# Designing a minibinder against a DUF4240 domain-containing protein

The target is a DUF4240 domain-containing protein from Bacillota.

Target sequence: MFKNSFWGILKKGDWNNENEDQVFEPILQFLIDHNDKYIFDFHDLMSEFLYQLDRKEILEHSIHQNQVSDEDFLNQRAYVLTNGNKYYHDIISLIKPMDGELKCPKLLTLPAKAWSLKNKKPIEKYPHTPKYNIKTKSNTKYW

Starting binder sequence: QKLPITETEASALVERGAAELRPKVYAFFVKEEGMSEEQAEEEAHKFIQSWLIRKLRKVHLAYDDAEEAAD

In silico complex, binder last:
């Protein structure tokens, strides 16, 4: 999967919808129309972009960070991805600060949820391990 | 596409809108919902965070689309 395809898939989201549970429905419908490999490739790219945001300098440049946990920083990185490719690069280049009050944890389970719906299997049976470890401080080069 | 203001200006307008909206949302929760001041503060904060999540994302995605069209 090309990187531009990842960003194009995310743009299908209903991002203005006040119902947070409905925001991802267009993305889920798109993913379930593809084979398992397509969903796993999408997850790998998501993991890569999250891994690249896992940097001490990004955390230190951020605003509204108050006693941030590793889980909170992961959820903030997830929010960044939902804002598009340009915003992602503005954050990673330190042109813009990450906002510690803005989070999107539901993005993180999206690939497994799509697989579960497509295959009609429990989400805990999701067979894929993404290419990159997304836990905060896993990108040891930048900590 | 050419947007009428910069992304920084657009984001600043959203942040100002949130600051102006927050006391109105707080007053609604106290007066119309009958919440305590502590409860109303918490609920107003949640409302404004949800609002900011959507409105700032809308700005960022609009400028992402404008950059893509210019390339």
């Amino acid at each position: 999967m090309f990187k531009n395809s990842f960003w194009g898939i995310l743009k299908k989201g209903d991002w203005n919808n006040e119902n947070e549970d409905q925001v991802f429905e267009p993305i889920l419908q798109f993913l379930i129309d593809h084979n398992d490999k397509y969903i796993f490739d999408f997850h790998d790219l998501m993991s890569e972009f999250l891994y690249q945001l896992d940097r001490k300098e990004i955390l230190e440049h951020s605003i509204h960070q108050n006693q941030v946990s590793d889980e909170d920083f992961l959820n903030q990185r997830a929010y960044v991805l939902t804002n598009g490719n340009k915003y992602y690069h503005d954050i990673i280049s330190l042109i813009k600060p990450m906002d510690g009050e803005l989070k999107c944890p539901k993005l993180l389970t999206l690939p497994a949820k799509a697989w579960s719906l497509k295959n009609k299997k429990p989400i805990e049976k999701y067979p894929h391990t993404p290419k990159y470890n997304i836990k905060t401080k896993s990108n040891t080069k930048y900590w | 596409q050419k947007l009428p203001i910069t992304e920084t200006e657009a984001s600043a307008l959203v942040e100002r809108g949130a600051a102006e909206l927050r006391p109105k949302v707080y007053a609604f929760f106290v007066k119309e919902e009958g919440m305590s001041e502590e409860q109303a503060e918490e609920e107003a904060h949640k409302f404004i965070q949800s609002w900011l999540i959507r409105k700032l994302r809308k700005v960022h995605l609009a400028y992402d689309d404008a950059e893509e069209a210019a390339d």

Every structure and every effect on binding described here is a computed prediction, not a measurement.

What happens with serine in place of Ile53, on the binder's second helix? The substitution is predicted to be advantageous, and this variant becomes the parent sequence, on which later rounds build. Serine keeps the backbone hydrogen bond and the packing with target Tyr79 but lets go of Leu102. Binder Gln49 also shifts its hydrogen bond from the backbone of target Glu101 to the side chain. A branched hydrophobic residue seems unnecessary at position 53.

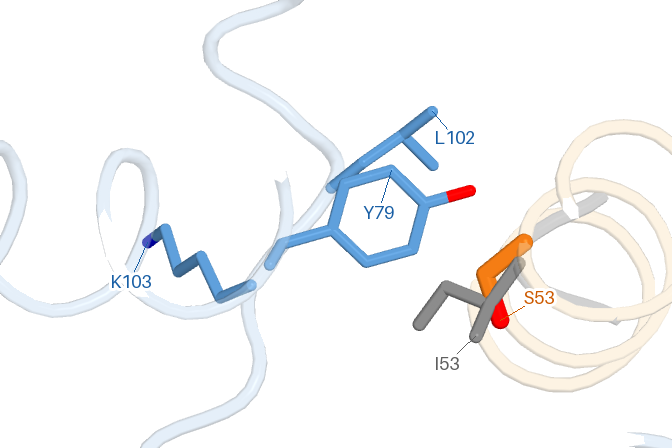
Serine (orange) in place of Ile53 (gray), with target Tyr79, Leu102 and Lys103 in blue. In every panel, a dashed line is a polar contact in that particular model; the text follows the consensus of the predictions, so the two can differ.

How does lysine fare in place of His45, earlier on the same helix? It is predicted to be tolerated, and the parent sequence stays. Histidine only grazes target Glu101, and lysine finds no lasting partner despite its complementary charge. Binder Gln49 loses its hydrogen bond to that glutamate at no apparent cost.

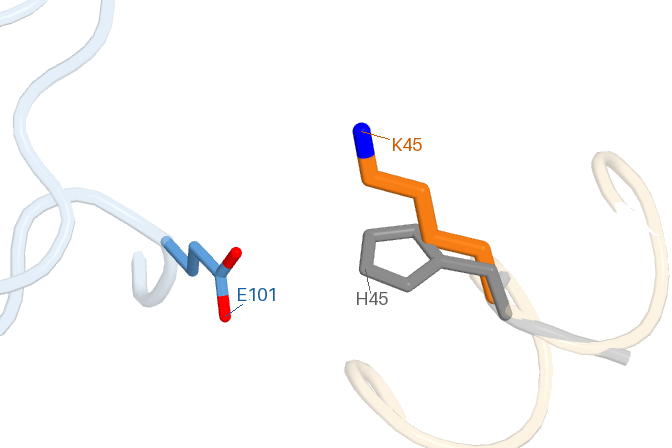
Lysine in place of His45, with target Glu101.

What about asparagine in place of Glu68, near the binder's C-terminus? The prediction is a tolerated change with no gain, so it is not kept. The salt bridge to target Lys11 dwindles to a glancing contact, perhaps harmlessly because binder Asp64 and Asp65 already pair with that lysine.

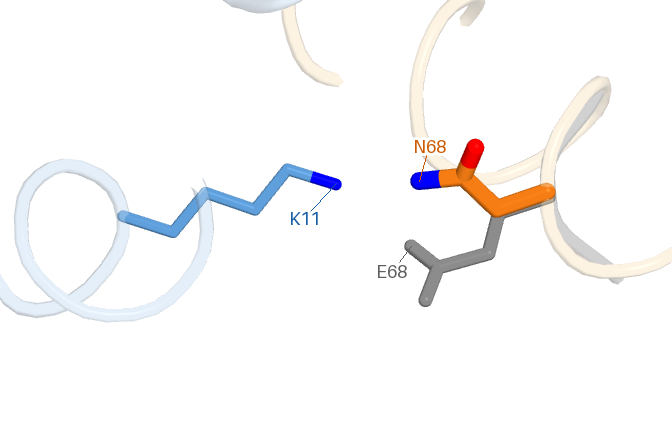
Asparagine in place of Glu68, with target Lys11.

What if the second helix takes asparagine in place of Arg54, tyrosine in place of Lys58 and leucine in place of His60? Together they are predicted to be severely damaging, and are dropped. In the parent sequence, Arg54 rests against target Glu18, Lys58 skims target Asn16, and His60 lies against target Tyr87 and Asn83, hydrogen bonding to the latter. Leucine cannot make that bond, but the variant has no reliable placement, so the cause is uncertain.

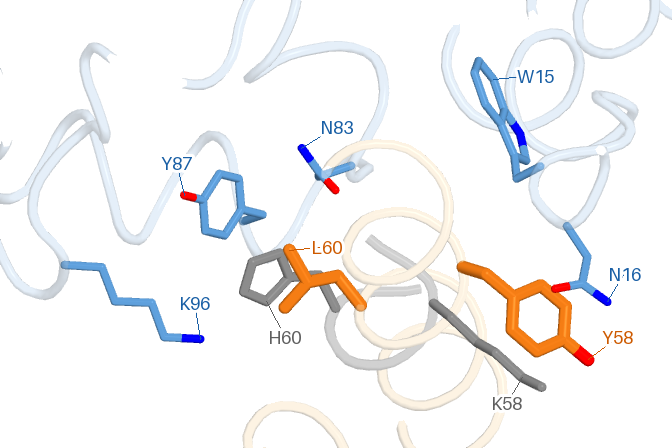
Leucine in place of His60 and tyrosine in place of Lys58, with target Asn16, Asn83 and Tyr87.

How does the binder respond to leucine in place of His60, phenylalanine in place of Leu61 and tryptophan in place of Asp64? This set is discarded as highly damaging in the prediction. Leu61 normally sits against target Trp15 and Asn83, while Asp64 pairs with target Lys11 and hydrogen bonds to the backbone of Asn85 and Lys86. Lost polar bonds and added bulk could both matter, though no trustworthy complex emerges to show this.

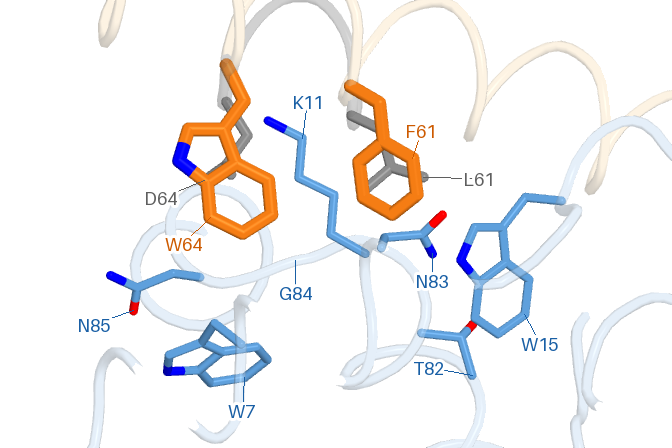
Tryptophan in place of Asp64 and phenylalanine in place of Leu61, with target Lys11, Trp15, Asn83 and Asn85.

What follows from leucine in place of Arg57, threonine in place of Asp65 and leucine in place of Glu68? The round is predicted to be strongly damaging, leaving the parent sequence unchanged. Midway along the second helix, Leu57 still touches target Trp15, Thr82 and Asn83, but lacks arginine's contact with Tyr79 and its hydrogen bonds to Thr82 and the Trp15 backbone. The other substitutions remove salt bridges to target Lys11, and binder Arg54 leaves target Glu18. These losses may add up.

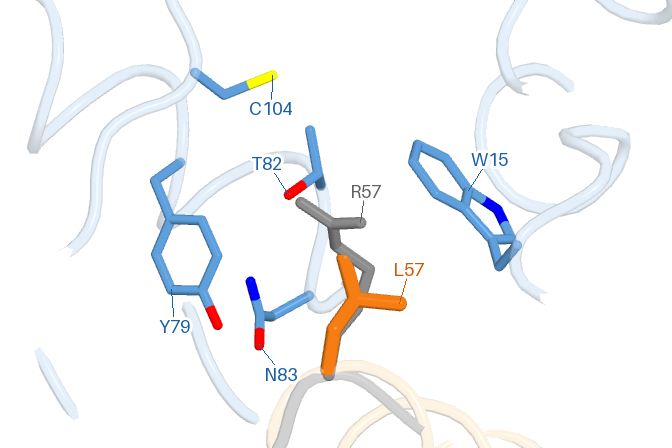
Leucine in place of Arg57, with target Trp15, Tyr79, Thr82 and Asn83.

And if leucine in place of Arg57 comes with asparagine in place of His45 and glutamine in place of Lys55? Again the predicted effect is very damaging, and nothing is kept. The binder cannot be placed with confidence. Since His45 and Lys55 merely brush target Glu101 and Asn16, respectively, suspicion falls on losing the arginine, although this round does not isolate it.

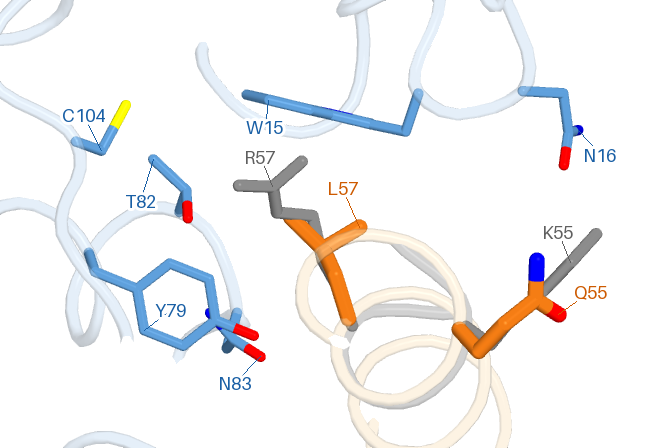
Leucine in place of Arg57 and glutamine in place of Lys55, with target Trp15, Asn16, Thr82 and Asn83.

What does valine do in place of the binder's Gln49? It is predicted to be advantageous and joins the parent sequence. Valine leans on target Glu101 without glutamine's hydrogen bond, while binder His45 now bonds to that glutamate and binder Asp64 gains contact with target Gly84. A compact side chain may let the helix settle more comfortably.

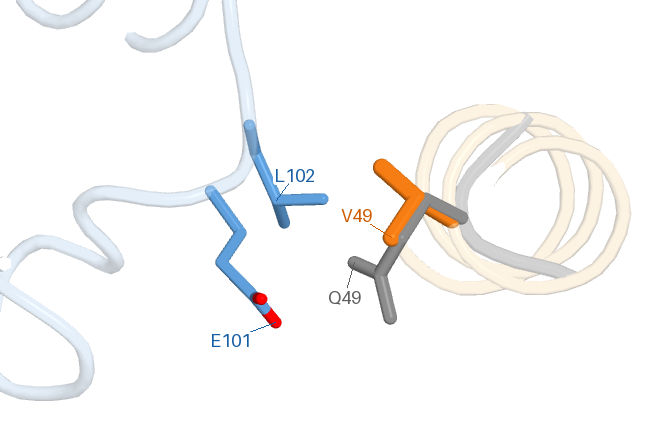
Valine in place of Gln49, with target Glu101 and Leu102.

On the first helix, what is the effect of asparagine in place of Glu7? The substitution is predicted to be damaging, so glutamate stays. Salt bridges to target Lys86 and Lys96 give way to a hydrogen bond with Lys96. Attraction to these lysines apparently outweighs any repulsion from nearby target Asp90.

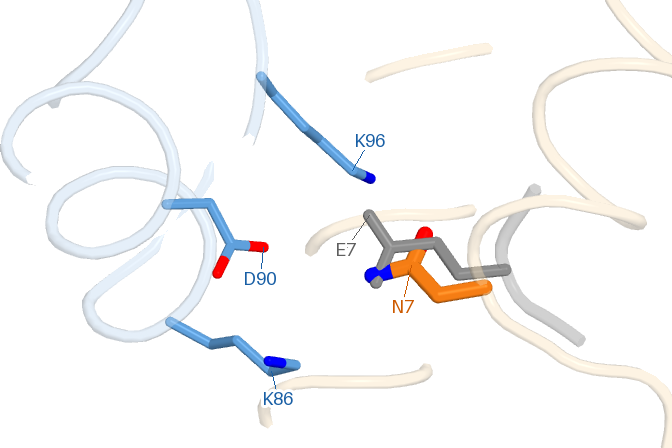
Asparagine in place of Glu7, with target Lys86, Asp90 and Lys96.

How does glutamine compare in place of the binder's Glu68? It is predicted to be tolerated, but is not carried forward. A hydrogen bond replaces the salt bridge to target Lys11, suggesting, as asparagine does, that this charge is dispensable.

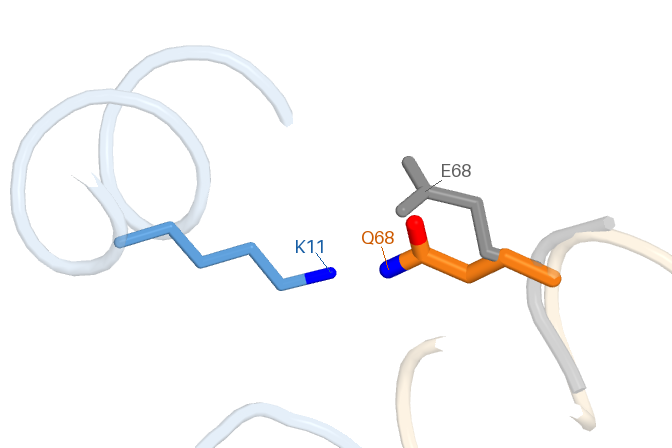
Glutamine in place of Glu68, with target Lys11.

What comes of phenylalanine in place of Leu56 on the second helix? The prediction hardly moves, so the ring is tolerated but not adopted. Both side chains only skirt target Tyr79, Asn83 and Leu102, and the extra bulk brings no firmer packing.

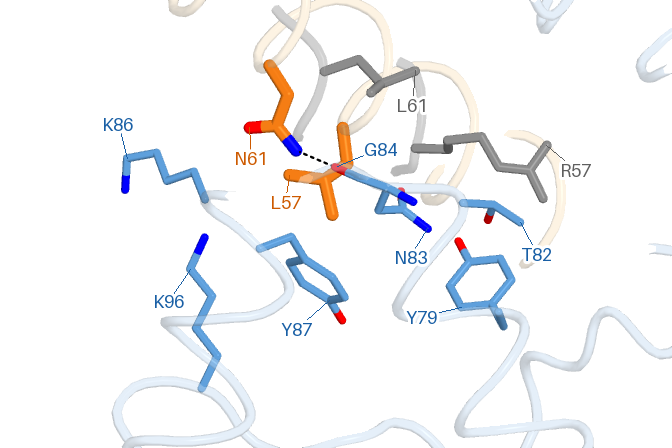
Phenylalanine in place of Leu56, with target Tyr79 and Leu102.

What changes with glutamate in place of the binder's Asp64? The longer acid is predicted to be tolerated, with no gain, and aspartate remains. Glutamate preserves the salt bridge to target Lys11 and the bonds to the Asn85 and Lys86 backbone, so either length seems to fit. Binder Glu15 comes near the like charge of target Asp99 without an evident penalty.

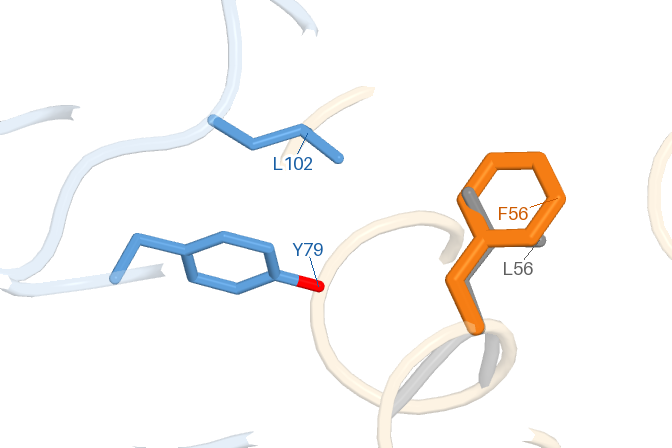
Glutamate in place of Asp64, with target Lys11, Gly84, Asn85 and Lys86.

Where do leucine in place of Val49, tyrosine in place of Arg54 and glutamine in place of Arg57 leave the binder? The trio is predicted to be severely damaging and is set aside. It alters residues that meet target Glu101, Glu18 and the patch around Trp15, and removes two positive charges. With no dependable model of the complex, their shares of the damage are unknown.

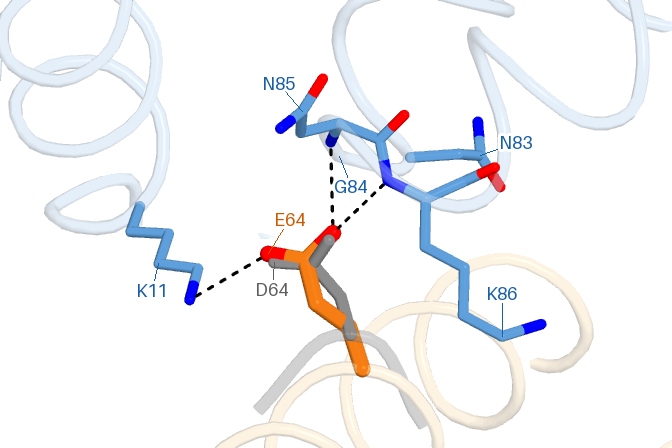
Glutamine in place of Arg57 and tyrosine in place of Arg54, with target Trp15, Glu18, Thr82 and Asn83.

What about a binder with leucine in place of Arg57, alanine in place of Leu61 and arginine in place of Glu67? The prediction is strongly damaging, and the parent sequence stands. Alanine offers less surface to target Trp15 and Asn83, and Arg67 could repel target Lys86, which Glu67 touches. These are only inferences, because the variant's position on the target is unresolved.

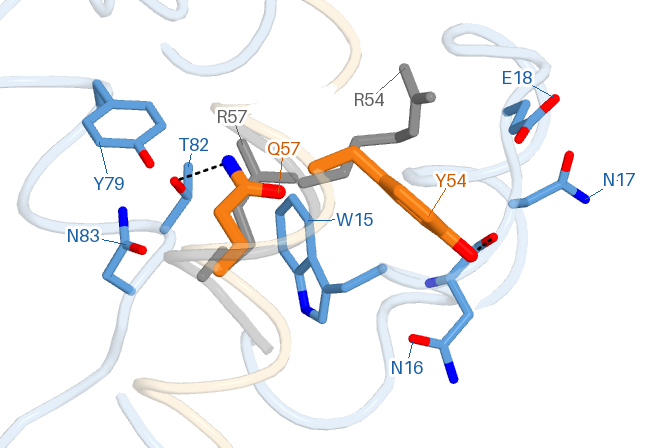
Leucine in place of Arg57 and alanine in place of Leu61, overlaid on the parent's pose, with target Trp15, Thr82 and Asn83.

What does methionine alone do in place of the binder's Arg57? It is predicted to be damaging and is not retained. Methionine lies against target Trp15, Tyr79, Thr82 and Asn83, but the hydrogen bonds to Thr82 and the Trp15 backbone vanish. Binder Ser53 and Asp64 also lose packing with target Tyr79 and Gly84, respectively. This patch appears to want arginine's polar tip as well as its long stem.

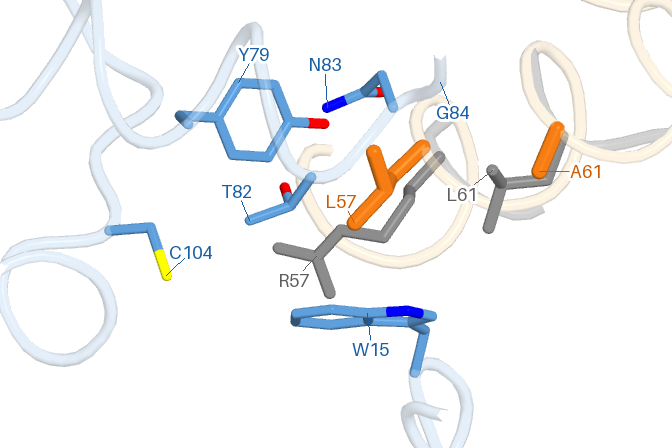
Methionine in place of Arg57, with target Trp15, Tyr79, Thr82 and Asn83.

How does glutamate in place of Ser11 on the first helix combine with arginine in place of Leu52 and glutamate in place of Asp65 on the second? The combination is predicted to be advantageous, and all three enter the parent sequence. Glu11 forms a salt bridge with target Lys96, where serine has no stable contact. Arg52 trades leucine's faint touch on target Tyr79 for salt bridges to Asp99 and Glu101.

The new charge pairs plausibly outweigh several losses, though no substitution can be credited alone. Position 65 gives up target Lys11, binder Ser53 stops packing against target Tyr79, and binder His45 and Arg57 lose their respective hydrogen bonds to target Glu101 and the Trp15 backbone.

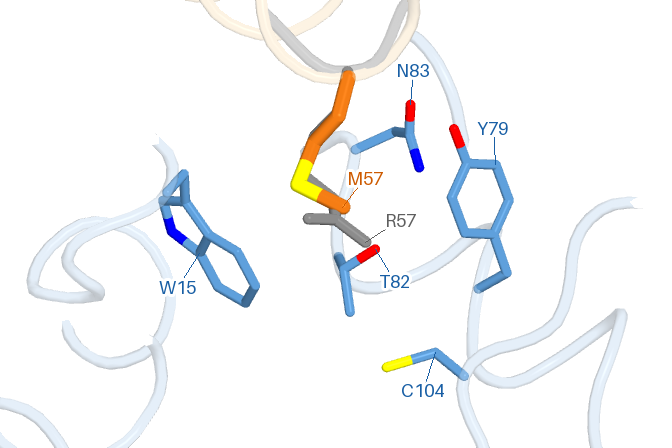
Arginine in place of Leu52, with target His64, Asp99, Glu101 and Leu102.

What results from lysine in place of the binder's Ser53? It is predicted to be tolerated, with no real change, so serine stays. Lysine keeps the backbone bond to target Tyr79 and adds packing there, a salt bridge to Glu20 and a hydrogen bond to the Lys103 backbone. Binder Arg57 loses contact with that tyrosine, but the contacts do not fully explain the lack of gain.

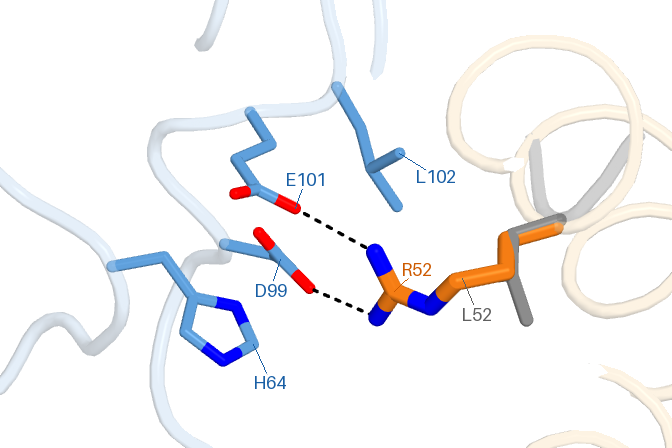
Lysine in place of Ser53, with target Glu20, Tyr79 and Lys103.

The best design overall carries Glu11, Val49, Arg52, Ser53 and Glu65, and is predicted to bind far better than the start.

Its sequence is: QKLPITETEAEALVERGAAELRPKVYAFFVKEEGMSEEQAEEEAHKFIVSWRSRKLRKVHLAYDEAEEAAD

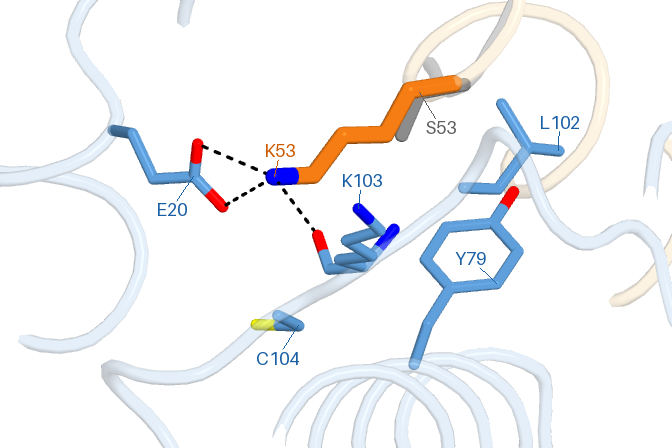

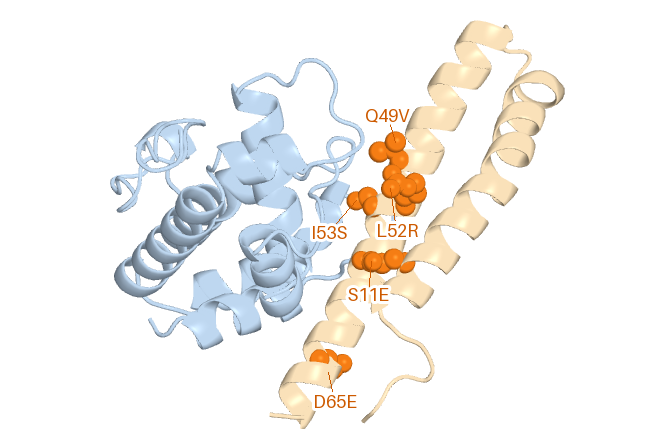

The whole final complex, with the target in pale blue, the binder in pale orange and side chains that differ from the start as orange spheres.

The predictions favor an interface carried by the binder's second helix, with arginine at 57 packing among target Trp15, Tyr79, Thr82 and Asn83 and hydrogen bonding to Thr82. They favor keeping binder Arg54, His60 and Leu61, although these are changed only in groups, and either acid at 64 serves target Lys11 and the nearby backbone. Valine is preferred to glutamine at 49, and polar serine or lysine to isoleucine at 53.

Around this core, the predictions favor matched charges: glutamate at 7 for target Lys86 and Lys96 and, on joint evidence, glutamate at 11 for Lys96 with arginine at 52 for target Asp99 and Glu101. Binder positions 45, 56 and 68 accept the single substitutions tried. The changes to avoid, by these predictions, are replacing Arg57, removing the charge of Glu7, and stripping several established contacts from the second helix at once.